# Reading an antibody interface with a cyanobacterial antitoxin

The target is an addiction module antitoxin from Cyanophyceae, or possibly one domain of it.

Target sequence: MTSVQISASDSYQDYLITSLKVPEEAAGYLDAILEEENPEPNLLLSALEDVAIALGEVKLSSEKSKLHQQKLKDFLHKQEIEVVYELSSWLKVLGLKLTVKVSED

The binder is an antibody Fv with a heavy chain (HC) and a light chain (LC).

Starting design: VH: QVQLQQSGAEVKKPGESLKISCEASGYNFRYYLIGWVRQMPGKGLEWMGIIDFAGPYRRYSPPFQGQVTITADRSITTAYLEWSSLKASDTAMYYCARGGRISPWTMGQPWGQGTLVTVSS VL: DIQMTQSPDSLAVSLGERATINCESSQTLYSSRYGGNALAWYQQKPGQPPKLLISWASYRRSGVPDRFSGSGSGTSFTLTISSLQAEDVAVYYCQQGYGGYTTFGQGTRLEIK

The site spans a helical surface, including Tyr12, Tyr15, Tyr29, Leu43 and Asp50, and an acidic loop from Glu36 to Asn42. Numbering is sequential along each chain; binder residues carry HC or LC, and the rest belong to the target. All structures and binding effects here are computed, not measured. Each design is compared with the parent, the best design so far.

## HC glycine 100 to lysine and isoleucine 102 to valine

Does this pair improve or worsen predicted binding? It improves it, and this design becomes the parent.

In CDR-H3, HC Gly100 has no steady contact, whereas lysine forms salt bridges with Glu36 and Glu40. HC Val102 keeps isoleucine's contacts with Tyr29, Leu43, Ser46 and Ala47, and adds Ile33 as the pose shifts. Both charge pairing and a snugger hydrophobic fit may contribute.

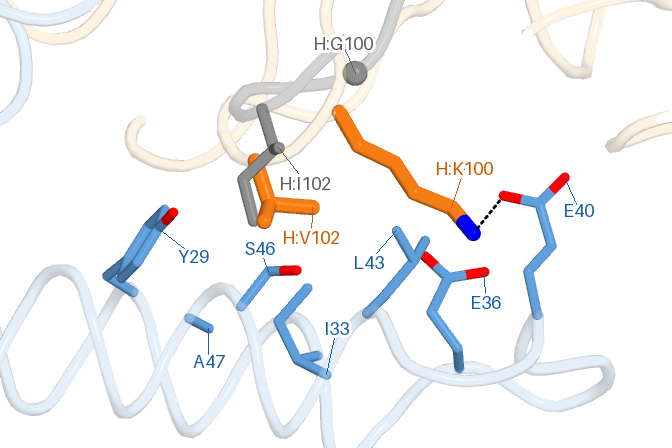
HC glycine 100 to lysine and isoleucine 102 to valine near Tyr29, Ile33, Glu36, Glu40 and Leu43, with old side chains gray, new ones orange and target residues blue. In every panel, a dashed line is a polar contact in that particular model; the description keeps to bonds found in a majority of the models.

## LC tyrosine 34 to methionine and serine 62 to arginine

Is predicted binding increased, decreased or unchanged? Essentially unchanged, so the parent stays.

LC Met34 keeps tyrosine's contact with Ser46 but loses Leu43. LC Arg62 rests against Asn38 as serine does, adding a backbone hydrogen bond. The loss and gain may cancel.

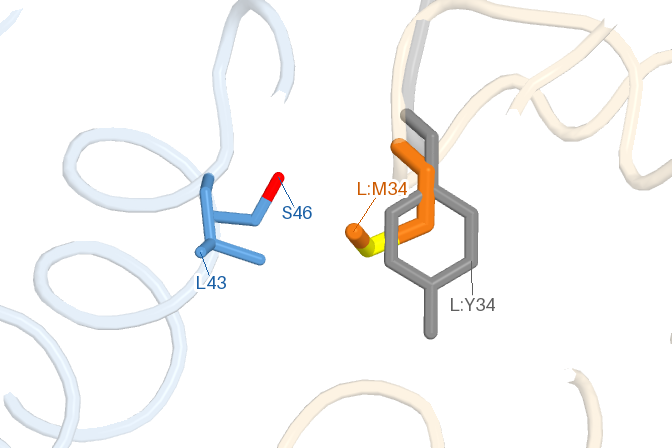
LC tyrosine 34 to methionine, with Leu43 and Ser46.

## HC aspartate 52 to asparagine and arginine 98 to lysine; LC arginine 61 to histidine

Are these mutations likely to make the binder stickier? No, it is predicted to be less sticky.

HC Asn52 still hydrogen-bonds to Tyr15 but no longer packs against it. HC Lys98 gains a salt bridge with Glu36, which arginine only grazes. LC His61 touches Asn38 but gives up arginine's hydrogen bond there and its salt bridge with Glu40. Losing that grip on the loop may outweigh the gain.

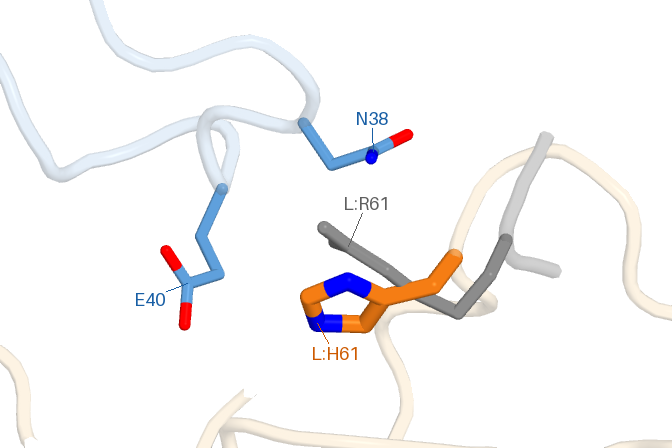
LC arginine 61 to histidine, with Asn38 and Glu40.

## HC lysine 100 to glycine and valine 102 to leucine

Do these substitutions help or hurt modelled binding? They hurt it.

Restoring HC Gly100 removes the salt bridges to Glu36 and Glu40. The pose shifts, and HC Leu102 retains only Leu43 from valine's hydrophobic patch. Leucine branches farther from the backbone and may fit poorly, though either mutation could explain the decline.

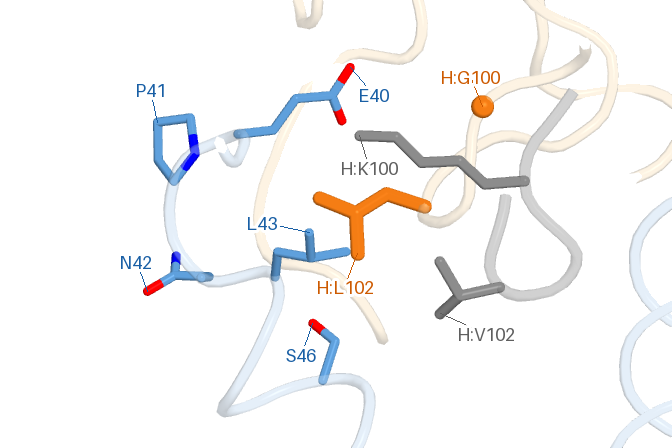
HC valine 102 to leucine and lysine 100 to glycine near Glu40, Leu43 and Ser46, with the old binder laid onto the new pose.

## HC arginine 30 to phenylalanine, tyrosine 32 to phenylalanine and arginine 98 to serine

Does predicted affinity rise, fall or hold? It falls.

In CDR-H1, HC Phe30 trades a salt bridge with Glu25 for packing against Glu25 and Gly28. HC Phe32 lacks the hydroxyl that bonds to Glu36 and also leaves Ala32. HC Ser98 loses a marginal contact with Glu36. These glutamates probably prefer polar partners.

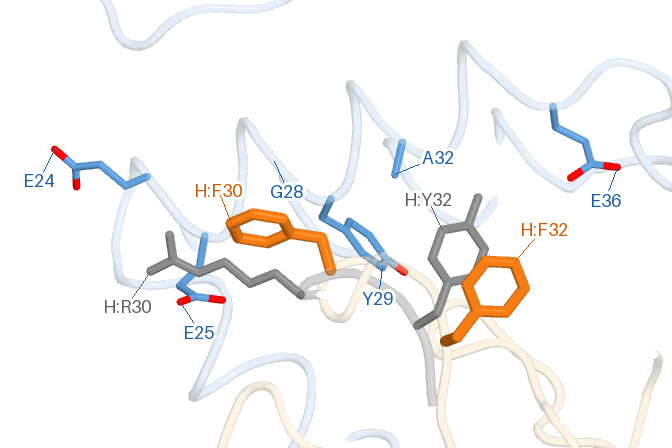
HC arginine 30 and tyrosine 32 to phenylalanine, near Glu25, Gly28, Ala32 and Glu36.

## HC tyrosine 31 to methionine, arginine 59 to histidine and proline 104 to aspartate

Should this design stick more tightly? No, it is expected to be less sticky.

HC Met31 keeps tyrosine's contacts with Gly28 and Ala32 and adds Tyr29. HC His59 loses arginine's packing on Ile6 and merely brushes nearby residues. HC Asp104 abandons proline's contact with Tyr12, as does neighbouring HC Trp105. Uncovering that ring is one plausible cost.

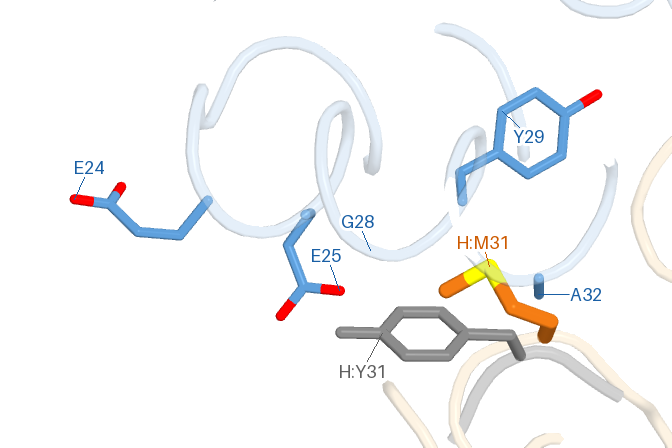
HC tyrosine 31 to methionine, near Gly28, Tyr29 and Ala32.

## HC leucine 33 to lysine and valine 102 to phenylalanine

Does this pair strengthen or weaken computed binding? It weakens it.

HC residue 33 only skims Tyr12 in either form. HC Phe102 keeps Leu43 and Ser46 but loses Tyr29, Ile33 and Ala47, while HC Arg101 also leaves Tyr29. The ring may be too bulky to settle where valine does.

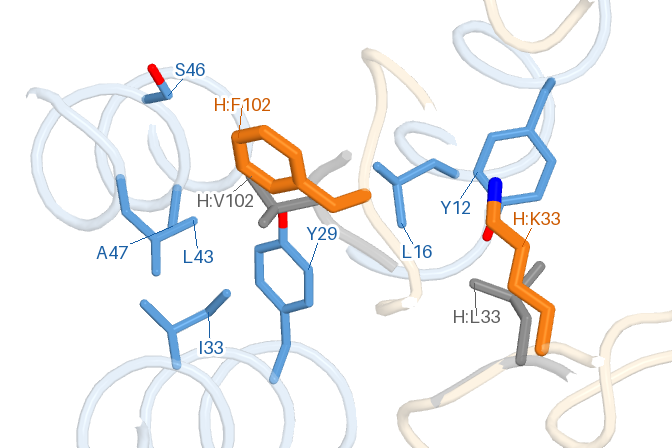
HC valine 102 to phenylalanine and leucine 33 to lysine, near Tyr12, Tyr29, Ile33 and Leu43.

## HC arginine 101 to aspartate; LC arginine 33 to glutamate

Would you class predicted binding as increased, decreased or unchanged? Greatly decreased.

In the parent, HC Arg101 hydrogen-bonds to Tyr12 and Ser19 and lies against Tyr29. LC Arg33 bonds to Gln13 and Ser46 and pairs with Asp50. The new complex cannot be modelled reliably, so its contacts are unknown, but repulsion from an acidic target is a reasonable guess.

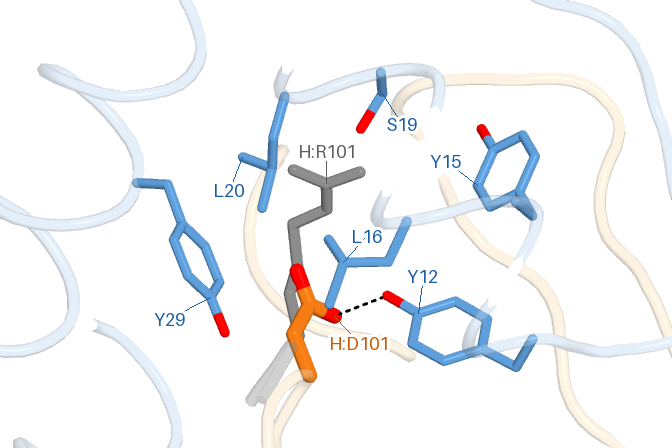
HC arginine 101 to aspartate, with Tyr12, Leu16, Ser19 and Tyr29.

## HC tyrosine 31 to leucine, tyrosine 57 to isoleucine and arginine 101 to glutamine

Is this combination likely to be stickier? No, it is predicted to be far less sticky.

It removes the ring covering Gly28 and Ala32, the CDR-H2 ring against Tyr12 and Tyr15, and the positive charge beside Tyr29. No trustworthy pose emerges, so the losses cannot be weighed separately.

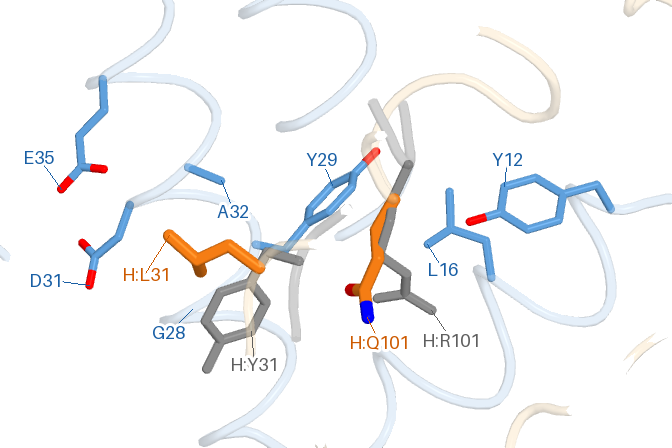
HC arginine 101 to glutamine and tyrosine 31 to leucine, near Tyr12, Gly28, Tyr29 and Ala32.

## HC tyrosine 31 to tryptophan, alanine 54 to glycine and tyrosine 57 to tryptophan

Do these mutations improve or worsen predicted binding? Neither; they look neutral, and the parent stays.

HC Trp31 still covers Gly28 and Ala32 and also touches Glu25. HC Trp57 keeps Tyr12 and Tyr15, while HC Gly54 loses only a faint contact with Tyr15. Both aromatic positions seem to have room for a larger ring.

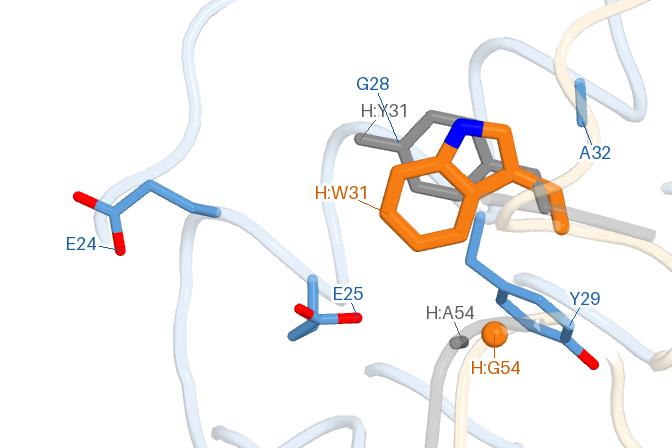
HC tyrosine 31 to tryptophan and alanine 54 to glycine, with Glu25, Gly28 and Ala32.

## HC arginine 101 to lysine; LC arginine 33 to lysine

Does modelled affinity go up, go down or stay level? It goes up, making this the parent.

HC Lys101 keeps the backbone hydrogen bond to Tyr12 and the packing on Tyr29, exchanging Ser19 for Leu16. LC Lys33 lets go of Gln13 but holds Ser46 and Asp50. Slimmer side chains with the same charge may suit the shifted pose, although the contacts do not clearly explain the gain.

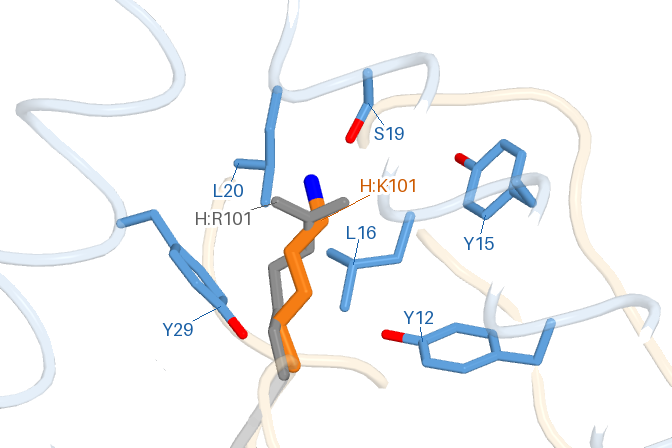
HC arginine 101 to lysine, with Tyr12, Leu16, Ser19 and Tyr29.

## LC glycine 36 to glutamine, tyrosine 59 to phenylalanine and arginine 61 to tyrosine

Are these changes likely to add stickiness? Yes, binding is predicted to tighten, and all three carry forward.

LC Gln36 reaches Pro41, where glycine has no steady contact. In CDR-L2, LC Phe59 extends tyrosine's contact with Pro41 across Asn38, Pro39 and Glu40. LC Tyr61 swaps arginine's bond to Asn38 for packing, and its Glu40 salt bridge for a hydrogen bond. Broader coverage of the loop may explain the gain.

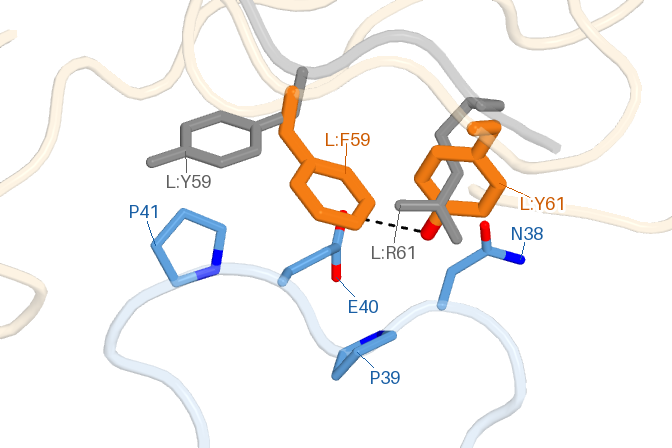
LC tyrosine 59 to phenylalanine and arginine 61 to tyrosine, with Asn38, Pro39, Glu40 and Pro41.

## HC tyrosine 57 to phenylalanine; LC tyrosine 30 to phenylalanine

Is removing these hydroxyls predicted to help or hurt? Neither, so the parent stays.

HC Phe57 packs against Tyr12 and Tyr15 just as tyrosine does, suggesting the ring is what matters. LC residue 30 makes no lasting target contact in either form.

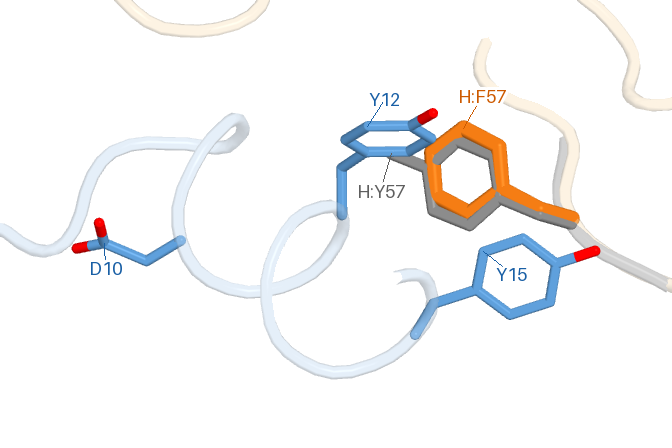
HC tyrosine 57 to phenylalanine, with Asp10, Tyr12 and Tyr15.

## HC tyrosine 31 to methionine, alanine 54 to glycine and tyrosine 57 to phenylalanine

Is computed binding increased, decreased or unchanged? Sharply decreased.

In this parent, HC Tyr31 hydrogen-bonds to Glu25 and covers Gly28, Tyr29 and Ala32. Methionine loses Glu25 and Gly28 and reaches Ile33, while HC Val102 loses Tyr29 and Ile33. HC Phe57 keeps its contacts, and HC Gly54 drops only a faint one. Both appear in earlier neutral designs, making methionine the likeliest cause.

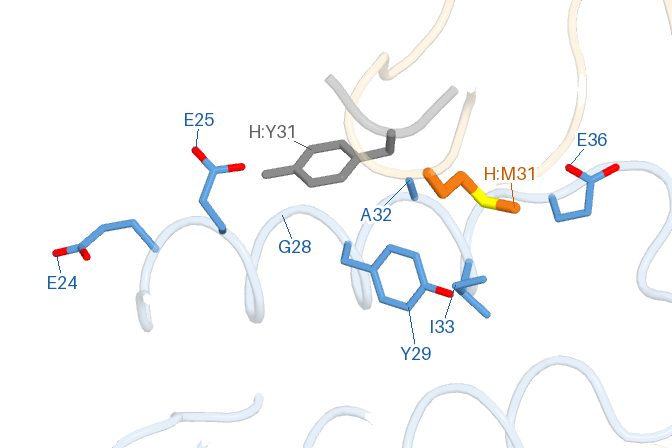
HC tyrosine 31 to methionine, near Glu25, Gly28, Tyr29, Ala32 and Ile33.

## HC tyrosine 31 to histidine and valine 102 to aspartate

Would you expect a stickier binder? No, the prediction is much less sticky.

The pose shifts, and HC His31 leaves Glu25, Gly28 and Tyr29, touching Ala32, Ile33 and Leu43. HC Asp102 keeps only Leu43 from valine's patch and sits near Glu40. Lost packing and like-charge repulsion probably both contribute.

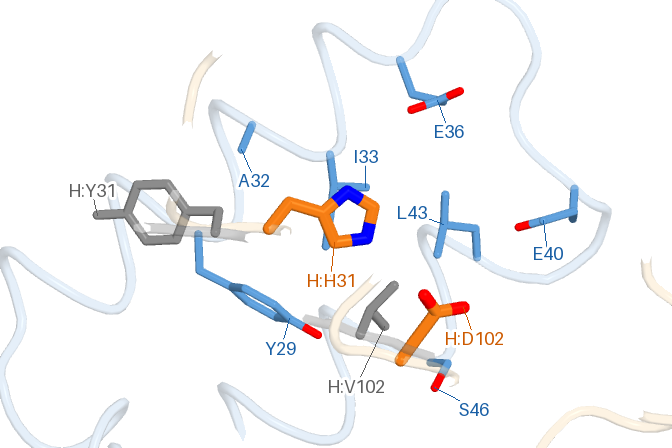
HC tyrosine 31 to histidine and valine 102 to aspartate, near Tyr29, Ala32, Glu40 and Leu43.

## What this target wants

The best design combines HC Lys100, Lys101 and Val102 with LC Lys33, Gln36, Phe59 and Tyr61. It is predicted to bind far better than the start, with moderate confidence in its interface.

Final design: VH: QVQLQQSGAEVKKPGESLKISCEASGYNFRYYLIGWVRQMPGKGLEWMGIIDFAGPYRRYSPPFQGQVTITADRSITTAYLEWSSLKASDTAMYYCARGKKVSPWTMGQPWGQGTLVTVSS VL: DIQMTQSPDSLAVSLGERATINCESSQTLYSSKYGQNALAWYQQKPGQPPKLLISWASFRYSGVPDRFSGSGSGTSFTLTISSLQAEDVAVYYCQQGYGGYTTFGQGTRLEIK

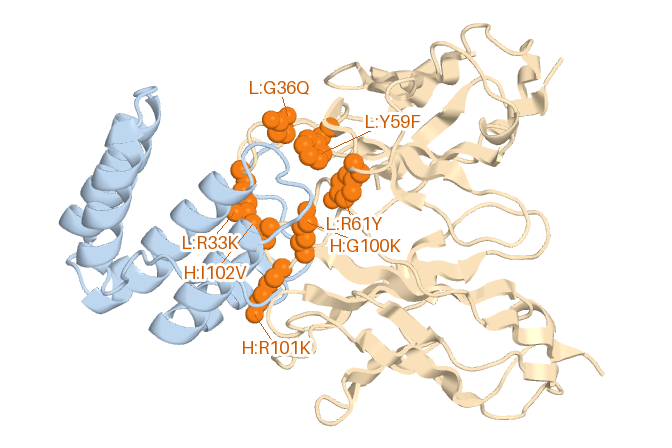
The final complex, with the target pale blue, the binder pale orange and side chains that differ from the start as orange spheres.

Because every design changes several residues, preferences at single positions are inferences. The predictions favor lysine at HC 100 for Glu36 and Glu40, at LC 33 for Asp50, and at HC 101 against Leu16 and Tyr29. They favor a compact hydrophobic residue at HC 102, a large aromatic at HC 31 over Gly28 and Ala32, and an aromatic at HC 57 against Tyr12 and Tyr15. The acidic loop appears to suit LC Gln36, Phe59 and Tyr61, with tyrosine's hydroxyl bonding to Glu40.

The predictions also favor keeping HC Arg30 and Tyr32 beside their glutamates and HC Pro104 against Tyr12. They argue against leucine or phenylalanine at HC 102, smaller side chains at HC 31, and new negative charges at HC 101, 102 and 104 or LC 33.